User: The target is a bacterial helix-hairpin-helix domain-containing protein.

Target sequence: MKLQIDRAAIRQLEDLPNIGKAGAADLRLLGIHTPAQLIGQDPYRMYEELCRLTKTRHDPCVYDVFISAVRFMEGAPALPWWNYTAERKAYLRAGK

Starting binder: NIRAMLRFRYDLYLSYLDEMEDYVEKVLRGEFGFSREQRRQAKRSLRLYKRGLDEMEQLVKNADPSRIDEVEALFKESYAIFMELVNAQ

Folding the sequences together gives this model.
Amino acid sequence: MKLQIDRAAIRQLEDLPNIGKAGAADLRLLGIHTPAQLIGQDPYRMYEELCRLTKTRHDPCVYDVFISAVRFMEGAPALPWWNYTAERKAYLRAGK
Amino acid sequence: NIRAMLRFRYDLYLSYLDEMEDYVEKVLRGEFGFSREQRRQAKRSLRLYKRGLDEMEQLVKNADPSRIDEVEALFKESYAIFMELVNAQ
Repeated sequence: MKLQIDRAAIRQLEDLPNIGKAGAADLRLLGIHTPAQLIGQDPYRMYEELCRLTKTRHDPCVYDVFISAVRFMEGAPALPWWNYTAERKAYLRAGK
Repeated sequence: NIRAMLRFRYDLYLSYLDEMEDYVEKVLRGEFGFSREQRRQAKRSLRLYKRGLDEMEQLVKNADPSRIDEVEALFKESYAIFMELVNAQ
């Protein structure tokens, strides 16, 4: 995990905050092979697509992991995934 | 499946361990000029995090999410201490 990550130093998916081997494999399944490909992605759609492709519901924290990675590439600080949990729960309660 | 979901969370928490160990090592060797109390807090942060990993591993082994909130509180407390130190340097 990279709490003090220089965005310019990111080369591969596993360099991203909160992304290890499992997360990188999930991103590749979604057709995302480079960190730059996260820019403009919708993390909620990414989660739903992952569930659809794998025919299973994933741990809800996967939403938070995807949010963290997308926002980091779009300029946000590297934050642990659990910083996004409240936002995700509010979003899901709103029926989005 | 429950075990796979718990394993995924365990691996996420585990991914922080190396960075935390490296930081605490720097704190303890005096790299940031922290006080004795701050060095003690660094040790406590790492101990809490490692305890969380041990507890999480048991949840995975038993496929039993019943104590997940209690276990995750260990990681959150550890992180709060860690970030207080990072912000103080």

Reply: All structures and changes in binding described here are predictions, not measurements.

User: Binder Tyr16 rests against target Met1, Pro80, Trp81 and Trp82 and hydrogen-bonds to Asn18. Is Y16H likely to hurt the interaction?

Reply: Yes, it is predicted to hurt. His16 keeps target Met1 and Asn18 but loses the proline and both tryptophans, probably because its smaller ring cannot span the site.

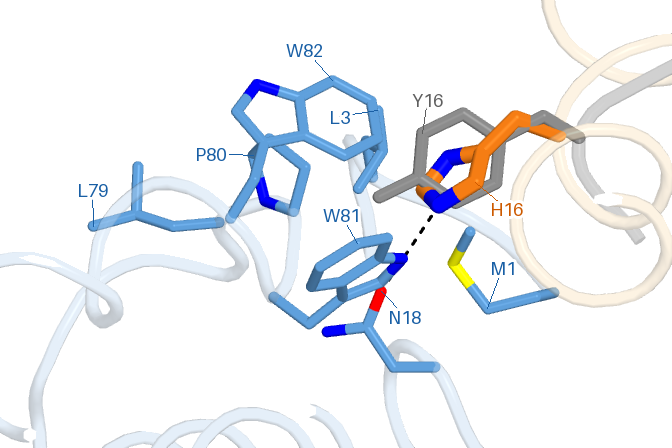
Y16H, with the old side chain gray, the new one orange, and target residues including Asn18, Pro80 and Trp81 blue. In every panel, a dashed line is a polar contact in that particular model; a bond that most other predictions lack is treated as absent in the text.

User: Binder Leu12 touches target Val65 and Trp81, and binder Tyr79 touches target Pro80 and Trp82. True or false: L12M with Y79N would boost affinity.

Reply: False; predicted affinity falls sharply. No reliable bound arrangement emerges. Disturbing two hydrophobic contacts may be responsible, but neither mutation can be blamed alone.

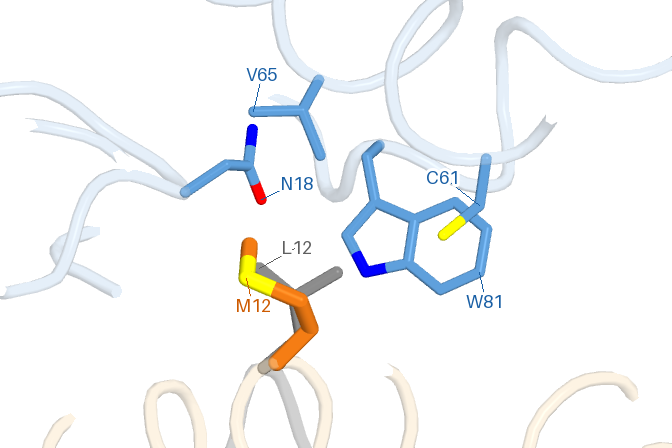
L12M beside target Cys61, Val65 and Trp81.

User: Binder Phe82 lies against target Leu3. Is binding lower or higher after F82I?

Reply: Neither; predicted binding is essentially the same. Ile82 still meets target Leu3, suggesting that this contact needs no aromatic ring. The parent sequence, the best design so far, keeps Phe82.

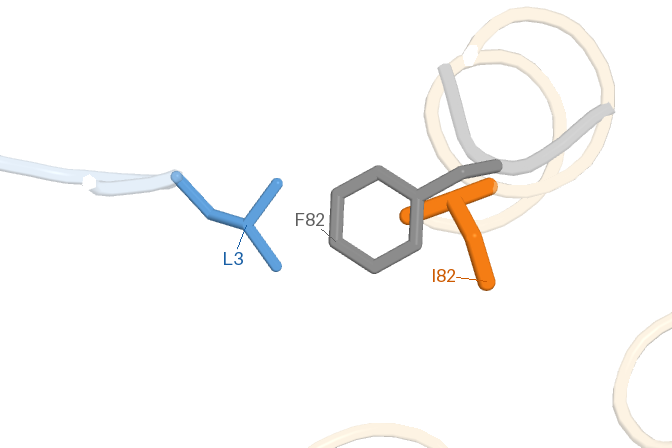
F82I beside target Leu3.

User: Binder Arg9 forms a salt bridge with target Asp59 and touches Cys61, while binder Leu12 meets target Val65 and Trp81. Does the candidate with R9M and L12A lose affinity?

Reply: Yes, a loss is predicted. Met9 retains only target Cys61, and Ala12 only target Trp81. New binder contacts from Phe8 and Asp11 apparently cannot offset the missing charge pair and hydrophobic bulk.

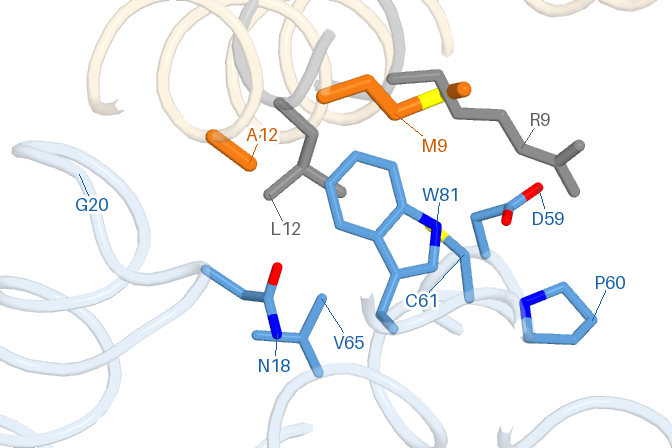
R9M and L12A with target Asp59, Cys61, Val65 and Trp81.

User: Binder Phe8 sits among target Ala22, Cys61 and Val62, and binder Phe82 meets target Leu3. Is F8I with F82I likely to hurt?

Reply: Yes, modelled binding weakens. Ile82 keeps target Leu3, but Ile8 only grazes target Cys61. Since F82I alone is neutral, the likely cause is losing the reach of the ring at position 8.

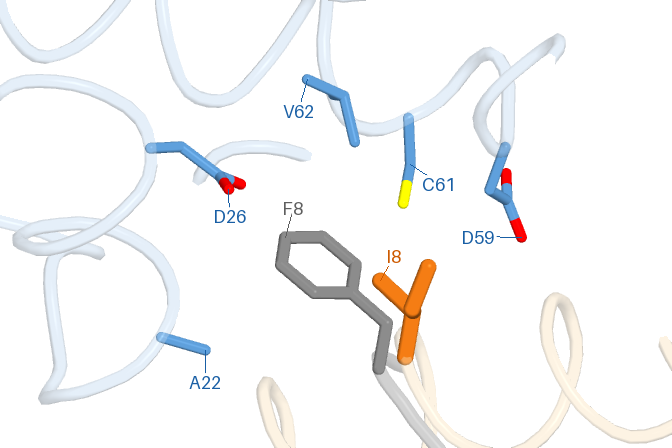
F8I near target Ala22, Cys61 and Val62.

User: Binder Met5 touches target Asp59. Binder Glu19 lies along target Met1, Lys2 and Leu3, hydrogen-bonding to the backbone of the last two. True or false: M5Q with E19D would boost affinity.

Reply: True, predicted affinity rises, and this candidate becomes the parent sequence. Gln5 stays against target Asp59, while Asp19 bonds to the backbone of target Met1 and Lys2. A polar amide may suit its acidic neighbour, and the shorter acid may fit the chain's start, but their contributions are not separated here.

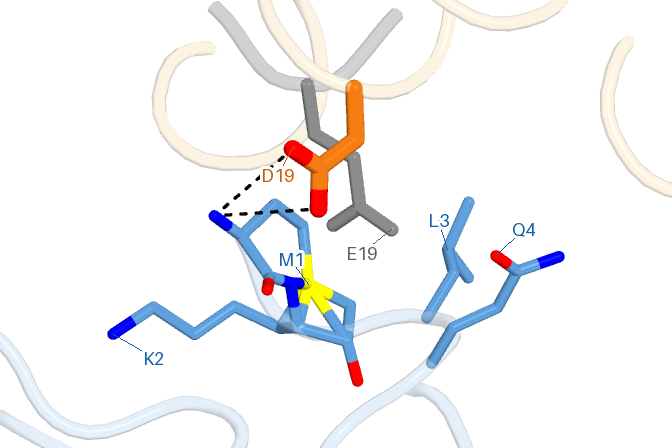
E19D beside target Met1, Lys2 and Leu3.

User: Binder Ser15 grazes target Met1. Binder Tyr16 now touches target Met1, Leu3, Pro80 and Trp81 and bonds to Asn18. Is binding lower or higher after S15D with Y16N?

Reply: Lower, by prediction. Asp15 gains a salt bridge with target Lys2, but Asn16 reaches only target Met1. Losing the tyrosine's broad contact probably outweighs the new charge pair.

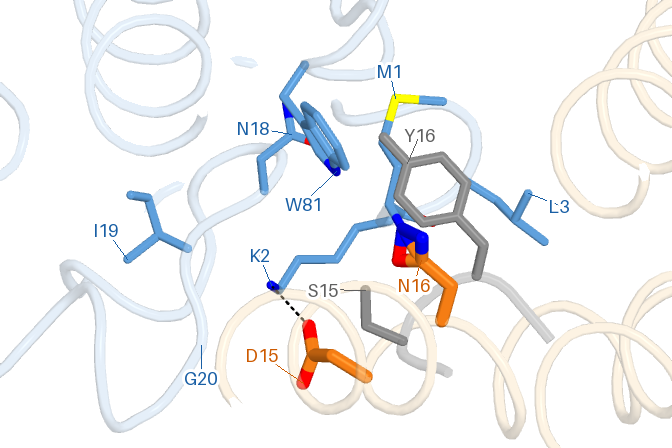
S15D and Y16N with target Met1, Lys2 and Asn18.

User: Binder Tyr79 rests on target Pro80 and Trp82. Does the Y79L candidate lose affinity?

Reply: Yes, the computed loss is large. Leu79 keeps target Trp82 but misses Pro80, and binder Arg9 and Tyr16 also lose contacts. Hydrophobicity alone seems insufficient without tyrosine's shape and reach.

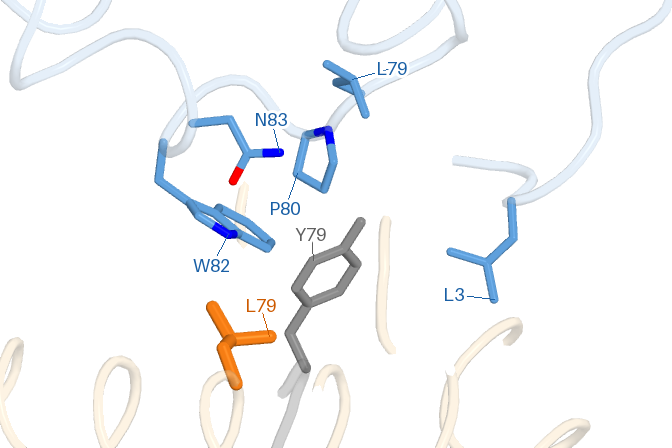
Y79L beside target Pro80 and Trp82.

User: Binder Tyr23 has no consistent contact with the target. Is Y23F likely to hurt?

Reply: No, it is predicted to help, and it joins the parent sequence. Phe23 makes no lasting contact either, so the interface does not explain why removing the hydroxyl helps.

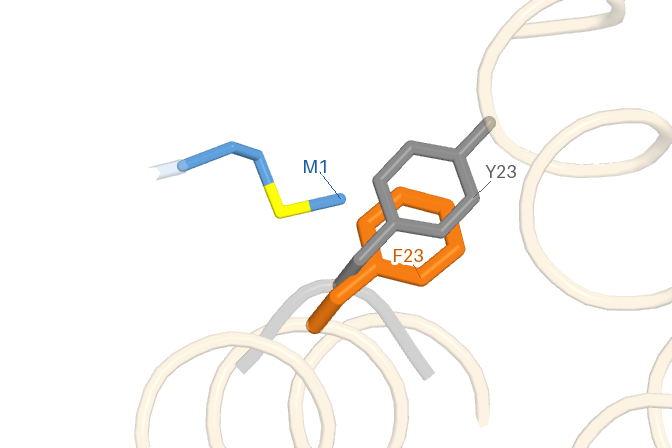
Y23F with target Met1.

User: Binder Glu72 also lacks a stable partner on the target. True or false: E72Q would boost affinity.

Reply: True, expected affinity goes up, and the mutation is carried forward. Gln72 settles against target Trp81 and Trp82 and hydrogen-bonds to Thr85. A neutral amide is probably easier to place beside aromatic rings than a strongly hydrated carboxylate.

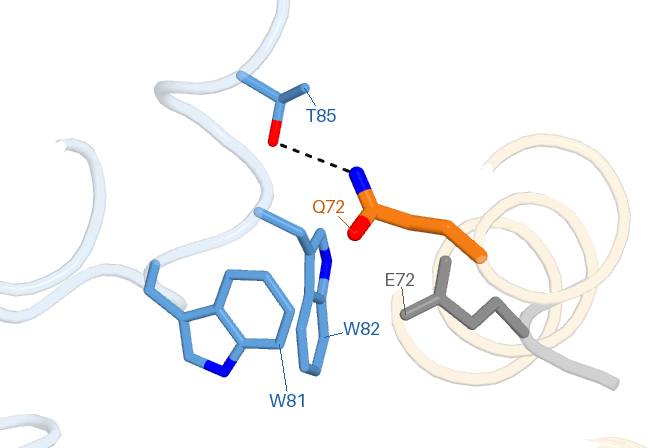
E72Q with target Trp81, Trp82 and Thr85.

User: Binder Phe23 has no regular target contact, while binder Tyr79 meets target Pro80 and Trp82. Is binding lower or higher after F23M with Y79F?

Reply: Predicted binding is lower. Phe79 keeps both contacts and adds target Leu3, and Met23 remains unengaged, so the contacts offer no explanation. Either the missing hydroxyl at 79 or the missing ring at 23 could matter.

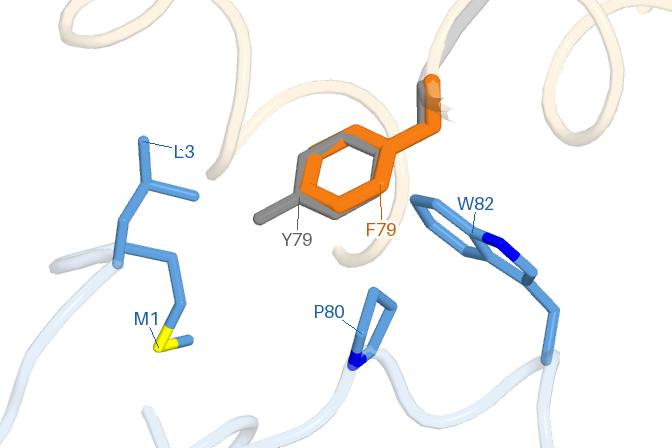
Y79F near target Leu3, Pro80 and Trp82.

User: Binder Arg9 pairs with target Asp59, touches Cys61 and Trp81, and now sits near the target's positive Arg88. Does the R9V candidate lose affinity?

Reply: Yes, predicted affinity drops steeply. Val9 still touches target Asp59 and Trp81, but the salt bridge disappears, as does one between binder Asp69 and target Lys89. Arginine's charge pairing and length appear to outweigh any repulsion from target Arg88.

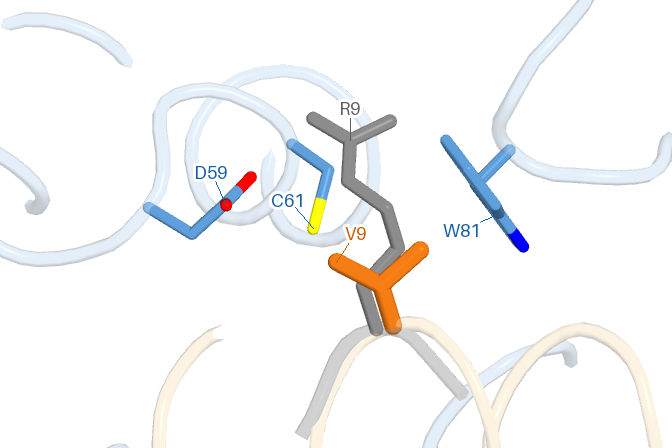
R9V with target Asp59, Cys61 and Trp81.

User: Binder Phe8 contacts target Ala22, Cys61 and Val62. Binder Tyr16 now contacts target Met1, Pro80 and Trp82 and bonds to Asn18. Is F8L with Y16L likely to hurt?

Reply: Yes, it is predicted to hurt badly. The binder cannot be placed on the target with any certainty. Leucines probably cannot replace the two broad rings, though the share of each is unknown.

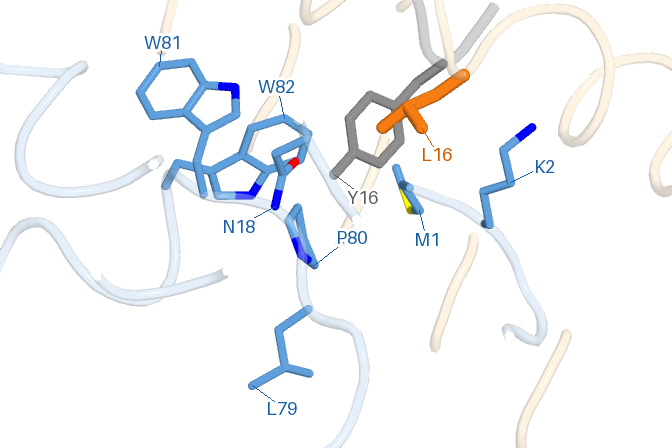
Y16L among target Met1, Asn18, Pro80 and Trp82.

User: Binder Asp19 hydrogen-bonds to the backbone of target Lys2. True or false: reverting it with D19E would boost affinity.

Reply: False; computed affinity stays about level, and Asp19 remains. Glu19 lies against target Lys2 and Leu3 and bonds to their backbone. Either acid seems to serve, hinting that M5Q drives the earlier gain, although the parent sequence has since changed.

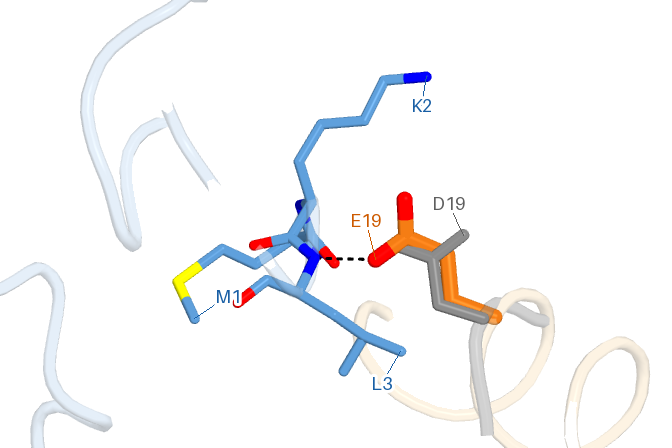
D19E beside target Met1, Lys2 and Leu3.

User: Binder Tyr16 spans target Met1, Pro80 and Trp82 and bonds to Asn18. Is binding lower or higher after Y16M?

Reply: Much lower, according to the prediction. Met16 touches only target Met1 and Leu3, and the hydrogen bond is gone. A flexible, nonpolar chain apparently replaces neither the ring nor its hydroxyl.

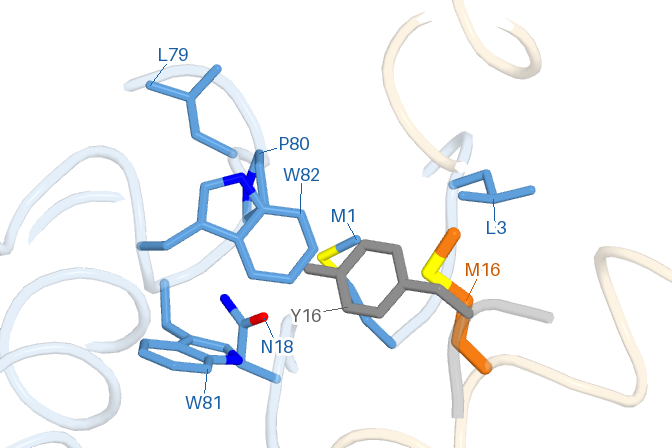
Y16M with target Met1, Leu3, Asn18 and Pro80.

User: Binder Tyr79 lies against target Pro80 and Trp82. Does the Y79R candidate lose affinity?

Reply: Yes, modelled affinity falls. Arg79 keeps target Trp82 but loses Pro80, and binder Asp69 loses its salt bridge to target Lys89. Arginine can lie against tryptophan, but probably covers proline less well than tyrosine does.

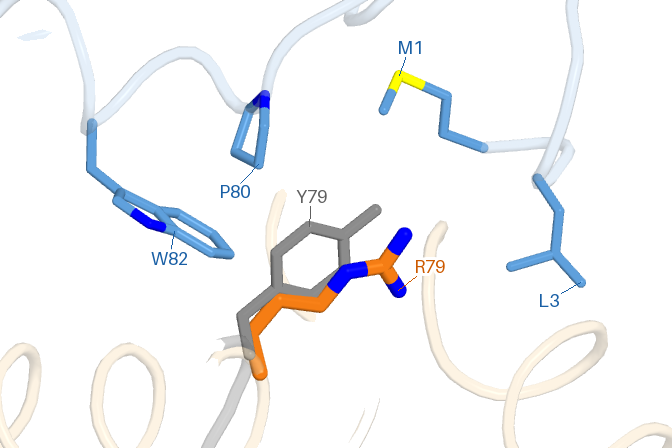
Y79R beside target Pro80 and Trp82.

User: Which design comes out best?

Reply: The candidate carrying M5Q, E19D, Y23F and E72Q. It is predicted to bind far better than the starting binder, with a confidently modelled interface.

Its sequence: NIRAQLRFRYDLYLSYLDDMEDFVEKVLRGEFGFSREQRRQAKRSLRLYKRGLDEMEQLVKNADPSRIDEVQALFKESYAIFMELVNAQ

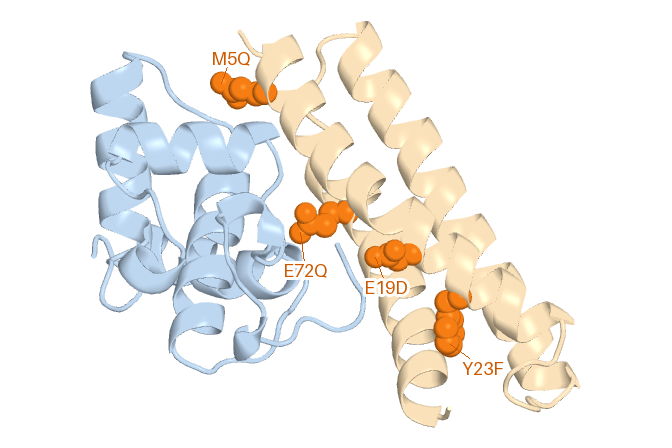
The final complex, with the target pale blue, the binder pale orange and the mutated side chains as orange spheres.

User: What does this target want from a binder?

Reply: The predictions favor aromatic side chains at three binder positions: Phe8 against target Ala22, Cys61 and Val62, and Tyr16 and Tyr79 around target Pro80 and Trp82, with Tyr16 also bonding to target Asn18. They favor Arg9 for its salt bridge to target Asp59, and neutral Gln72 over glutamate beside the target's tryptophans. Binder Leu12 and Tyr13 add packing against target Trp81, though neither is tested alone.

Elsewhere on the binder, they support Gln5 tentatively and Phe23 without a clear reason, and they accept either acid at 19 and phenylalanine or isoleucine at 82. They argue against shrinking Phe8, removing the charge of Arg9, or replacing Tyr16 or Tyr79 with smaller or nonaromatic side chains, even hydrophobic ones.